# Fitting a nanobody to a DUF4440 protein

A lone tryptophan, set in a strand beside acidic residues, marks this site on a DUF4440 domain-containing protein from Pseudomonadota. The structures and binding effects described here are model predictions, and experiments might show otherwise.

Target sequence: MTGADDAQDHAEIDALIAAFYGAFDNRGGRATPAEALRDMFLPEAIVTRAAGSGTDTMTVDSFIAPRARMLSDGTLTDFHEWETHARTQVLRDIACRHSTYEKRGLYQGTPYDAGGAKLFQLVRTLRGWRIASIAWEDDP

Starting nanobody: QLQLVESGGGLVQAGGSMRLSCAASRNERIYVYGWHRQAPGKQRELVAKISNSDTYYADSVKGRFTISRDNTKNTVYLQMNSLKVEDTAVYYCAAFDSSDFEIYWGQGTQVTVSS

Structure prediction before any mutation:
Amino acid sequence: MTGADDAQDHAEIDALIAAFYGAFDNRGGRATPAEALRDMFLPEAIVTRAAGSGTDTMTVDSFIAPRARMLSDGTLTDFHEWETHARTQVLRDIACRHSTYEKRGLYQGTPYDAGGAKLFQLVRTLRGWRIASIAWEDDP
Amino acid sequence: QLQLVESGGGLVQAGGSMRLSCAASRNERIYVYGWHRQAPGKQRELVAKISNSDTYYADSVKGRFTISRDNTKNTVYLQMNSLKVEDTAVYYCAAFDSSDFEIYWGQGTQVTVSS
């Protein structure tokens, strides 16, 4: 029925999520594009980190601010995060994406790496697809 | 919340050895542990770090101090040998949690090296 529309939606979501992960790349001294990153979300989006003893639920701003700070103050350098696998289901104007990732950086000069999973809820707006929520958990 | 509790500090004669321990309330999602120290009237300085890939030592402690971790006990150690009076400081354990982009600190343990 809408095979070309489905392919376009998948391509747009792929690009949005690649831009999301790429926003944290500070290699070469690149600054976090906080305004562009914020624009990837609905204003009232909820971001939730799973933690063993509880959950940590954030607004878009409270998610972005500590990351932008650490990525710019010399604490975490040569950092980048990338998607390793994804499945996306699009149902007209809503979508979900199961995403796995890896990340790597230098914490005060010491190399480390990590991985995990993020679940994205997405909605189509007049300005394109936007993140309505994220839940994530780094691997143990 | 990650809680870090240091132990093992105290008084030791110059030339002696001491082992510090840092017990963490969890081990998952902690990618880098570090030991820092702060001598009276000085800024806190990094002493040693350990990640799943590498270790680091400040020049002033290389060859004398060894950092290690035991993931089954959620514990990080600092073995300090050939101690000098200038090693006298409060030693702090630190942990970096990459999942929340946070640095957690212990309350510190005093090490005093007497001549």
């Amino acid at each position: 029925m809408t095979g070309a529309d489905d392919a376009q939606d998948h391509a747009e979501i792929d690009a949005l999520i690649a831009a999301f992960y790429g926003a944290f790349d500070n290699r070469g001294g690149r600054a976090t594009p906080a305004e562009a990153l914020r624009d990837m979300f609905l204003p009232e989006a909820i971001v939730t980190r799973a933690a063993g003893s509880g959950t940590d639920t954030m607004t878009v701003d409270s998610f972005i601010a500590p990351r932008a700070r650490m990525l710019s103050d010399g604490t975490l350098t040569d950092f980048h995060e990338w998607e390793t696998h994804a499945r996306t289901q699009v149902l007209r104007d809503i979508a979900c994406r199961h995403s796995t990732y890896e990340k790597r950086g230098l914490y005060q000069g010491t190399p480390y790496d990590a991985g995990g999973a993020k679940l994205f809820q997405l909605v189509r707006t007049l300005r394109g697809w936007r993140i309505a929520s994220i839940a994530w958990e780094d691997d143990p | 919340q990650l809680q870090l509790v240091e132990s093992g500090g105290g008084l030791v004669q110059a030339g002696g050895s001491m082992r510090l321990s840092c017990a963490a309330s969890r081990n998952e999602r902690i990618y880098v542990y570090g030991w820092h120290r702060q001598a009276p009237g000085k800024q806190r300085e990094l002493v040693a770090k350990i990640s799943n890939s590498d270790t680091y030592y400040a020049d002033s402690v290389k060859g004398r101090f060894t950092i290690s971790r035991d993931n089954t006990k959620n514990t990080v150690y600092l073995q300090m040998n050939s101690l000098k009076v200038e090693d006298t400081a409060v030693y702090y354990c630190a942990a970096f949690d990459s999942s929340d982009f946070e640095i957690y600190w212990g309350q510190g343990t005093q090490v005093t090296v007497s001549s």

Each trial edits the template, the best nanobody so far. Numbering runs sequentially along each chain and follows no antibody scheme.

## 1. F96N

Problem: The starting nanobody has no reliable pose, so the partners of its CDR3 residue F96 are unknown. What does F96N do?

Solution: Predicted affinity decreases, and F96 stays. The variant cannot be placed reliably either, so contacts offer no explanation.

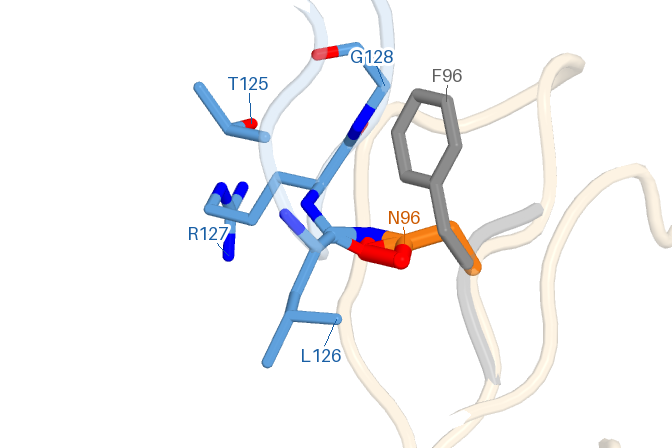
F96N near target T125 to G128, with the old binder laid onto the new pose, the old side chain gray, the new one orange and target residues blue. Only one of the repeated predictions is pictured each time, with dashes for its possible hydrogen bonds; only those that persist from model to model count as bonds in the text.

## 2. S53I

Problem: S53, in CDR2, likewise has no assignable partners. How does S53I fare?

Solution: The variant is far more likely to bind, by the model, and becomes the template. It takes a defined pose, with I53 against target P111, Y112 and D113. A branched hydrocarbon probably covers this strand better than a small hydroxyl can.

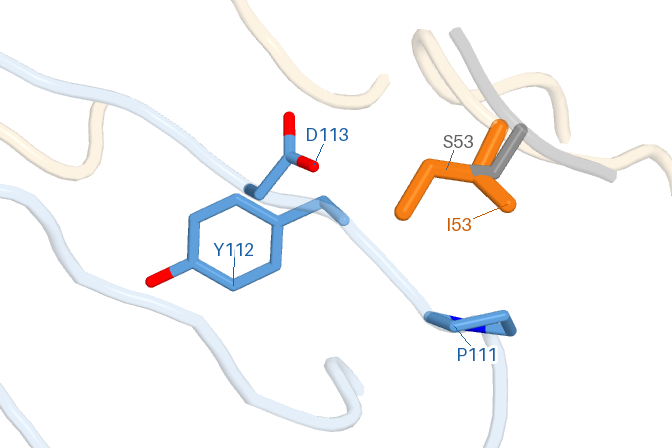
S53I beside target P111, Y112 and D113.

## 3. S99W

Problem: In CDR3, S99 hydrogen-bonds through its backbone to target R67 and D138, and rests against the latter. What follows from S99W?

Solution: Predicted affinity decreases sharply, and the template keeps serine. No dependable pose remains, perhaps because the large ring lacks room.

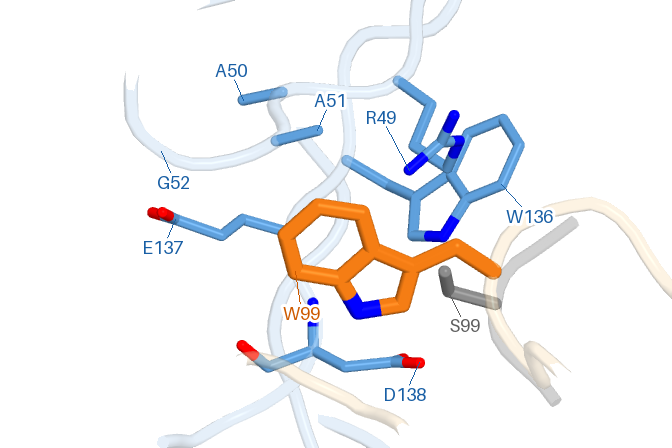
S99W with target R49, W136, E137 and D138.

## 4. Y31S

Problem: Y31, in CDR1, lies against target Y112, A114 and D138 and hydrogen-bonds to the backbone of D139. What happens with Y31S?

Solution: The variant outperforms the template in silico and replaces it. S31 touches only target Y112, so the contacts alone do not explain the gain. A smaller residue may let the loops settle more comfortably.

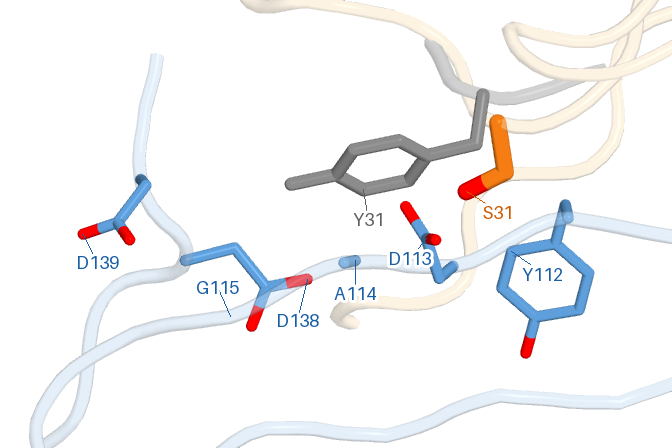
Y31S beside target Y112, A114, D138 and D139.

## 5. E28M

Problem: E28, in CDR1, leans on target A51. Does removing its charge with E28M matter?

Solution: Predicted affinity is essentially unchanged, and E28 stays. M28 meets target P140 instead, while binder R29 gains packing and a salt bridge with target E137. The loop seems to trade one arrangement for a comparable one.

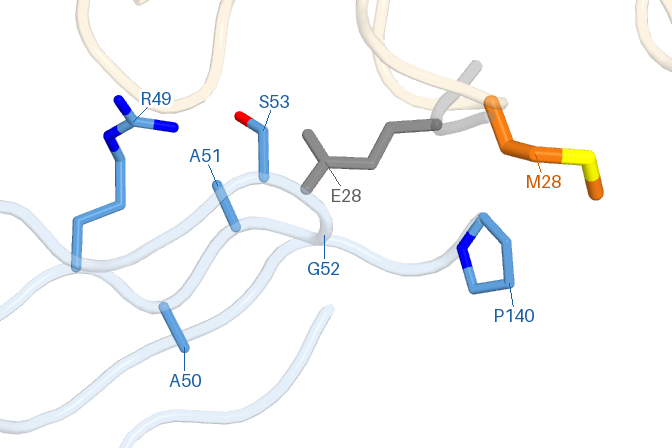
E28M with target R49, A51 and P140.

## 6. D54E/D100L

Problem: D54, in CDR2, touches target P111. D100, in CDR3, forms a salt bridge with target R49 and sits near the similarly charged target D56. What does D54E/D100L bring?

Solution: Predicted affinity increases, and both edits join the template. E54 still touches P111, while L100 lies against target R49, D56 and W136. Binder R26 and E28 gain salt bridges to D56 and R49 respectively, though E28 also nears D56's negative charge. Binder S99 loses a backbone hydrogen bond to W136 and its packing against target D138. Replacing an acid beside D56 with a nonpolar group plausibly helps, but neither edit is tested alone.

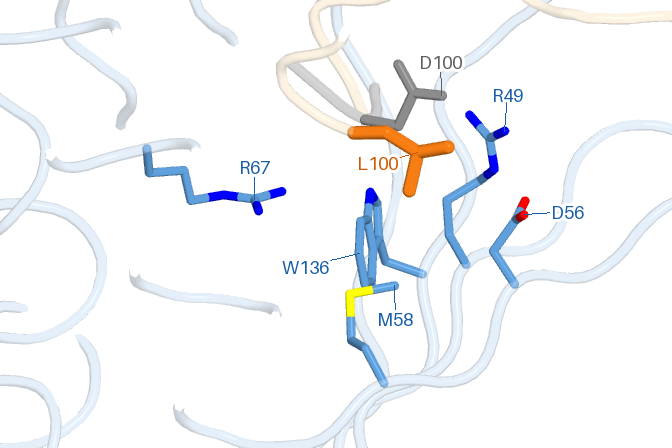
D100L among target R49, D56 and W136.

## 7. N52H/D97Y

Problem: N52, in CDR2, hydrogen-bonds to the backbone and side chain of target D113. D97, in CDR3, pairs its charge with target R49. How does N52H/D97Y compare?

Solution: The variant is far less likely to bind, by the model, and is dropped. H52 only grazes D113, and Y97 meets R49 through packing and a hydrogen bond. Binder E28 gains contact with target A51, but R29 loses its hold on target E137 and D138, and S99 its hydrogen bond to R49. Disrupted polar pairing is a likely cause, and either edit or both could be responsible.

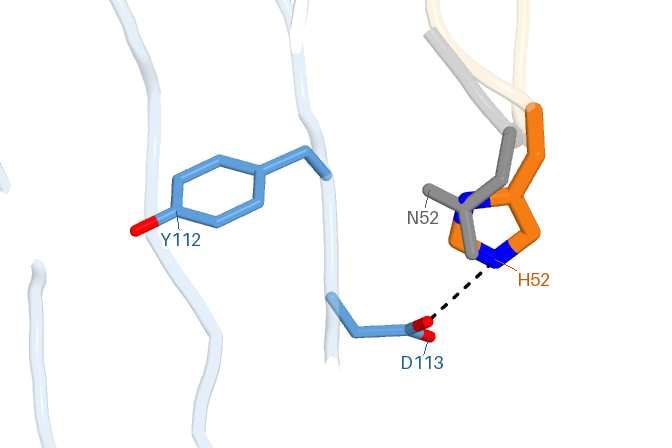
N52H beside target Y112 and D113.

## 8. S99L

Problem: Binder S99 now hydrogen-bonds to target R49 and W136, and through its backbone to R67. What is the effect of S99L?

Solution: The variant underperforms badly in silico, so serine stays. As with tryptophan, the pose becomes uncertain. Both replacements add bulk and remove the hydroxyl, suggesting a tight, polar niche.

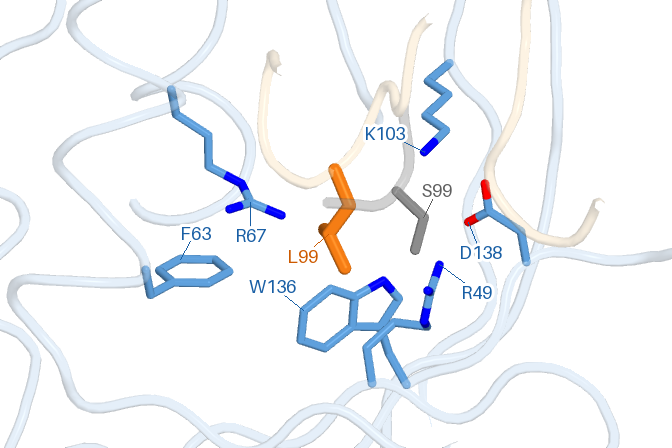
S99L, laid onto the earlier design's pose, among target R49, R67, W136 and D138.

## 9. N27S

Problem: N27, in CDR1, brushes target loop residues G52 and S53. What does N27S change?

Solution: Predicted affinity holds about level, and the template stands. S27 skims target A51, G52 and S53, and binder E28 is no longer near target D56. Such light contact probably makes the side chain a minor factor.

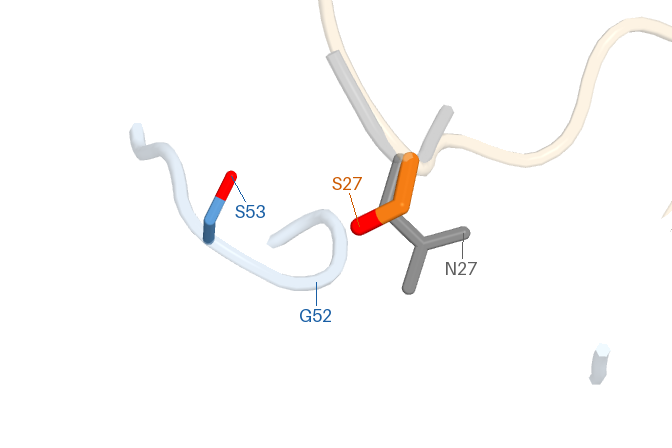
N27S near target G52 and S53.

## 10. F101Y

Problem: F101, in CDR3, nestles among target P66, R67, M70, L71, L76 and F79. How does F101Y do there?

Solution: It is about as likely to bind, by the model, and F101 remains. Y101 hydrogen-bonds to target K103 but leaves P66 and L71. Binder S98 loses a hydrogen bond to K103 and F96 loses target L76, while S99 gains contact with target D138. Gains and losses appear to cancel.

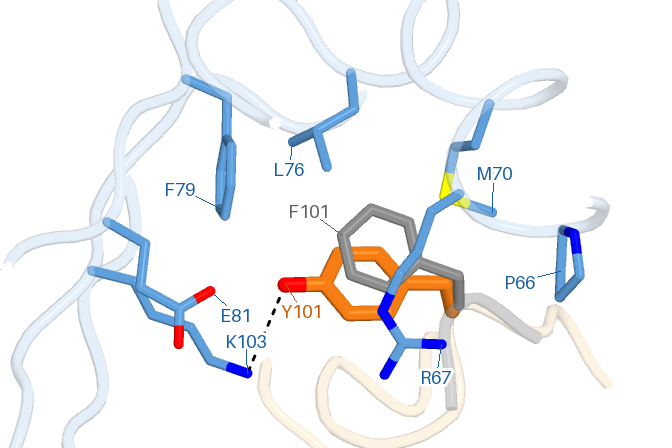
F101Y among target M70, L76, F79 and K103.

## 11. I53L

Problem: Binder I53 covers target P111, Y112 and D113. Does moving its branch point with I53L make a difference?

Solution: The two perform alike in silico, and isoleucine stays. L53 covers the same residues, while binder E28 loses both its salt bridge to target R49 and its closeness to D56. Nonpolar bulk at position 53 seems to count for more than exact shape.

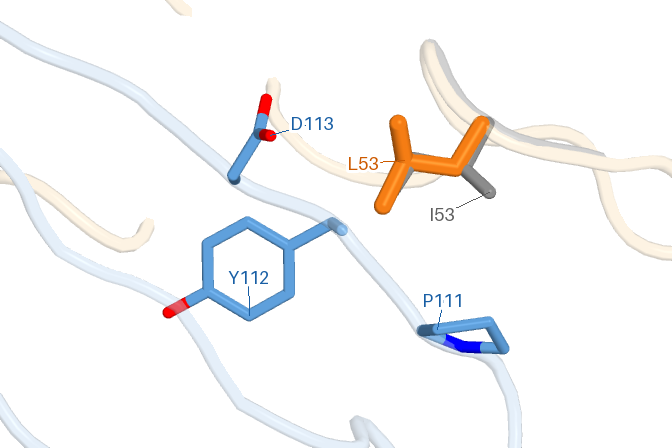
I53L beside target P111, Y112 and D113.

## 12. S98F

Problem: S98, in CDR3, hydrogen-bonds to target K103 through both backbone and side chain, and touches Y112. What comes of S98F?

Solution: Predicted affinity decreases steeply, and the edit is discarded. F98 keeps the backbone bond and presses against target K103, Y112, A114 and D138, but the hydroxyl's bond is gone. Binder V32 loses Y112, although S99 gains a hydrogen bond to D138 and E28 leaves target D56. The ring may crowd a spot better suited to a small polar group.

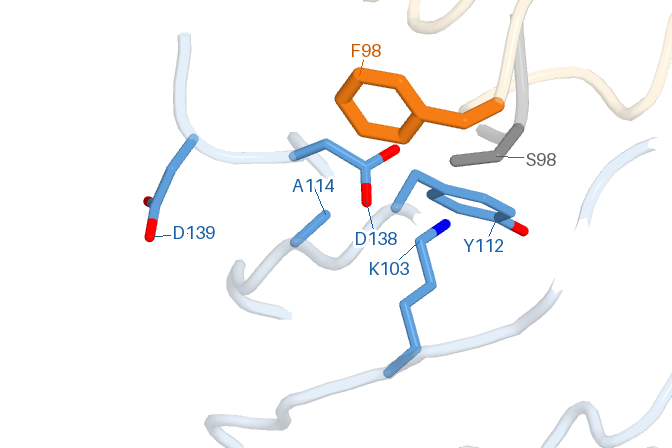
S98F among target K103, Y112, A114 and D138.

## 13. E102M

Problem: E102, in CDR3, makes glancing contact with target M70. What does E102M do?

Solution: Predicted affinity stays much the same, and E102 is retained. M102 also scarcely reaches M70, so this position probably contributes little.

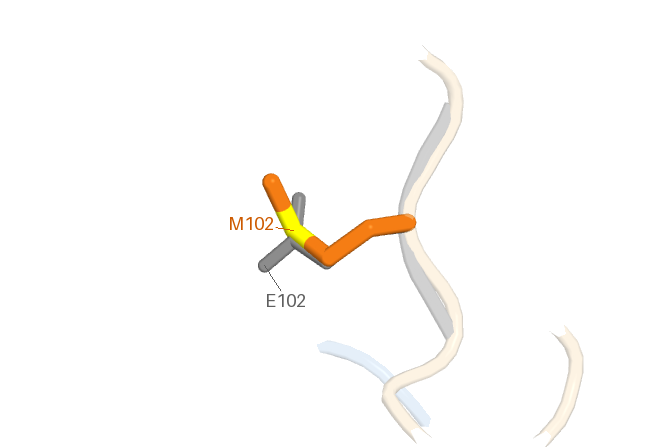
E102M, with no target residue close enough to draw.

## 14. S99R/F101S

Problem: Binder S99 bonds to target R49, R67 and W136, while F101 occupies the patch around target M70, L76 and F79. How does S99R/F101S fare?

Solution: The variant is much less likely to bind, by the model, and the template is unchanged. No trustworthy pose emerges. Arginine may overfill position 99 and serine may leave the nonpolar patch uncovered, but the effects cannot be separated.

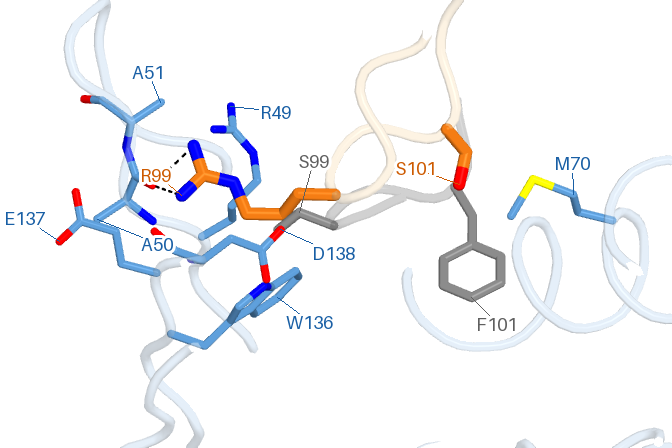
S99R/F101S with target R49, M70, W136 and D138.

## 15. K49N

Problem: K49, in CDR2, hydrogen-bonds to the backbones of target Y107 and Q108, and both bonds to and rests on T110. What happens with K49N?

Solution: Predicted affinity increases, and the variant becomes the template. N49 hydrogen-bonds to the Q108 and T110 side chains and still rests on T110. Binder E28 moves away from target D56, and F96 loses target L76. A short, neutral amide may suit these uncharged partners because it is less costly to shield from water than lysine.

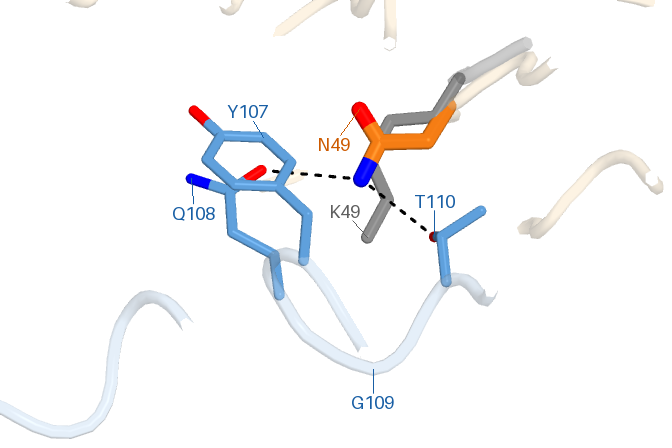
K49N beside target Y107, Q108 and T110.

## The resulting design

The overall best carries Y31S/K49N/S53I/D54E/D100L. It far outperforms the start in silico and has a confidently modelled interface.

Final nanobody: QLQLVESGGGLVQAGGSMRLSCAASRNERISVYGWHRQAPGKQRELVANISNIETYYADSVKGRFTISRDNTKNTVYLQMNSLKVEDTAVYYCAAFDSSLFEIYWGQGTQVTVSS

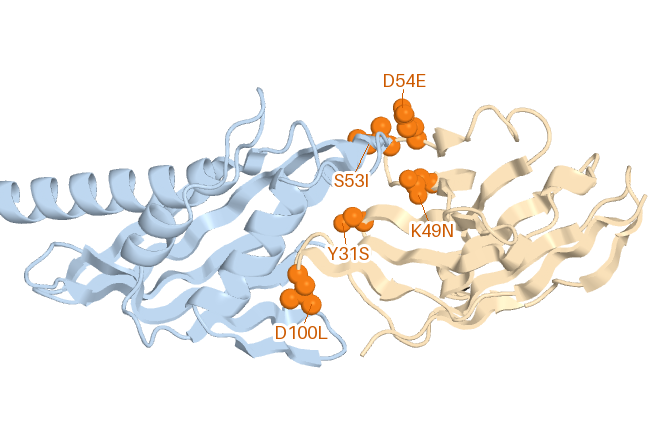
The final complex, with the target pale blue, the binder pale orange and side chains that differ from the start as orange spheres.

## What this target wants

In CDR3, the predictions favor small polar residues flanked by larger nonpolar ones. Binder S98 and S99 hydrogen-bond among target R49, R67, K103 and W136. An aromatic ring at 101, phenylalanine or tyrosine, covers target M70, L76 and F79, while binder F96 meets M70, Y107 and Y112. Binder D97 pairs with target R49, and L100 lies against W136, though leucine is favored only as tested alongside E54.

Along the target stretch from Q108 to D113, the model prefers isoleucine or leucine at binder position 53, asparagine over lysine at 49 and serine over tyrosine at 31, with N52 supplying hydrogen bonds. Binder positions 27, 28 and 102 tolerate the replacements tried.

The predictions argue against bulk at 98 or 99, asparagine at 96 and the combined N52H/D97Y edit. Touching more target residues is no guarantee of higher predicted affinity, since at both 31 and 98 serine outperforms a ring with a wider reach.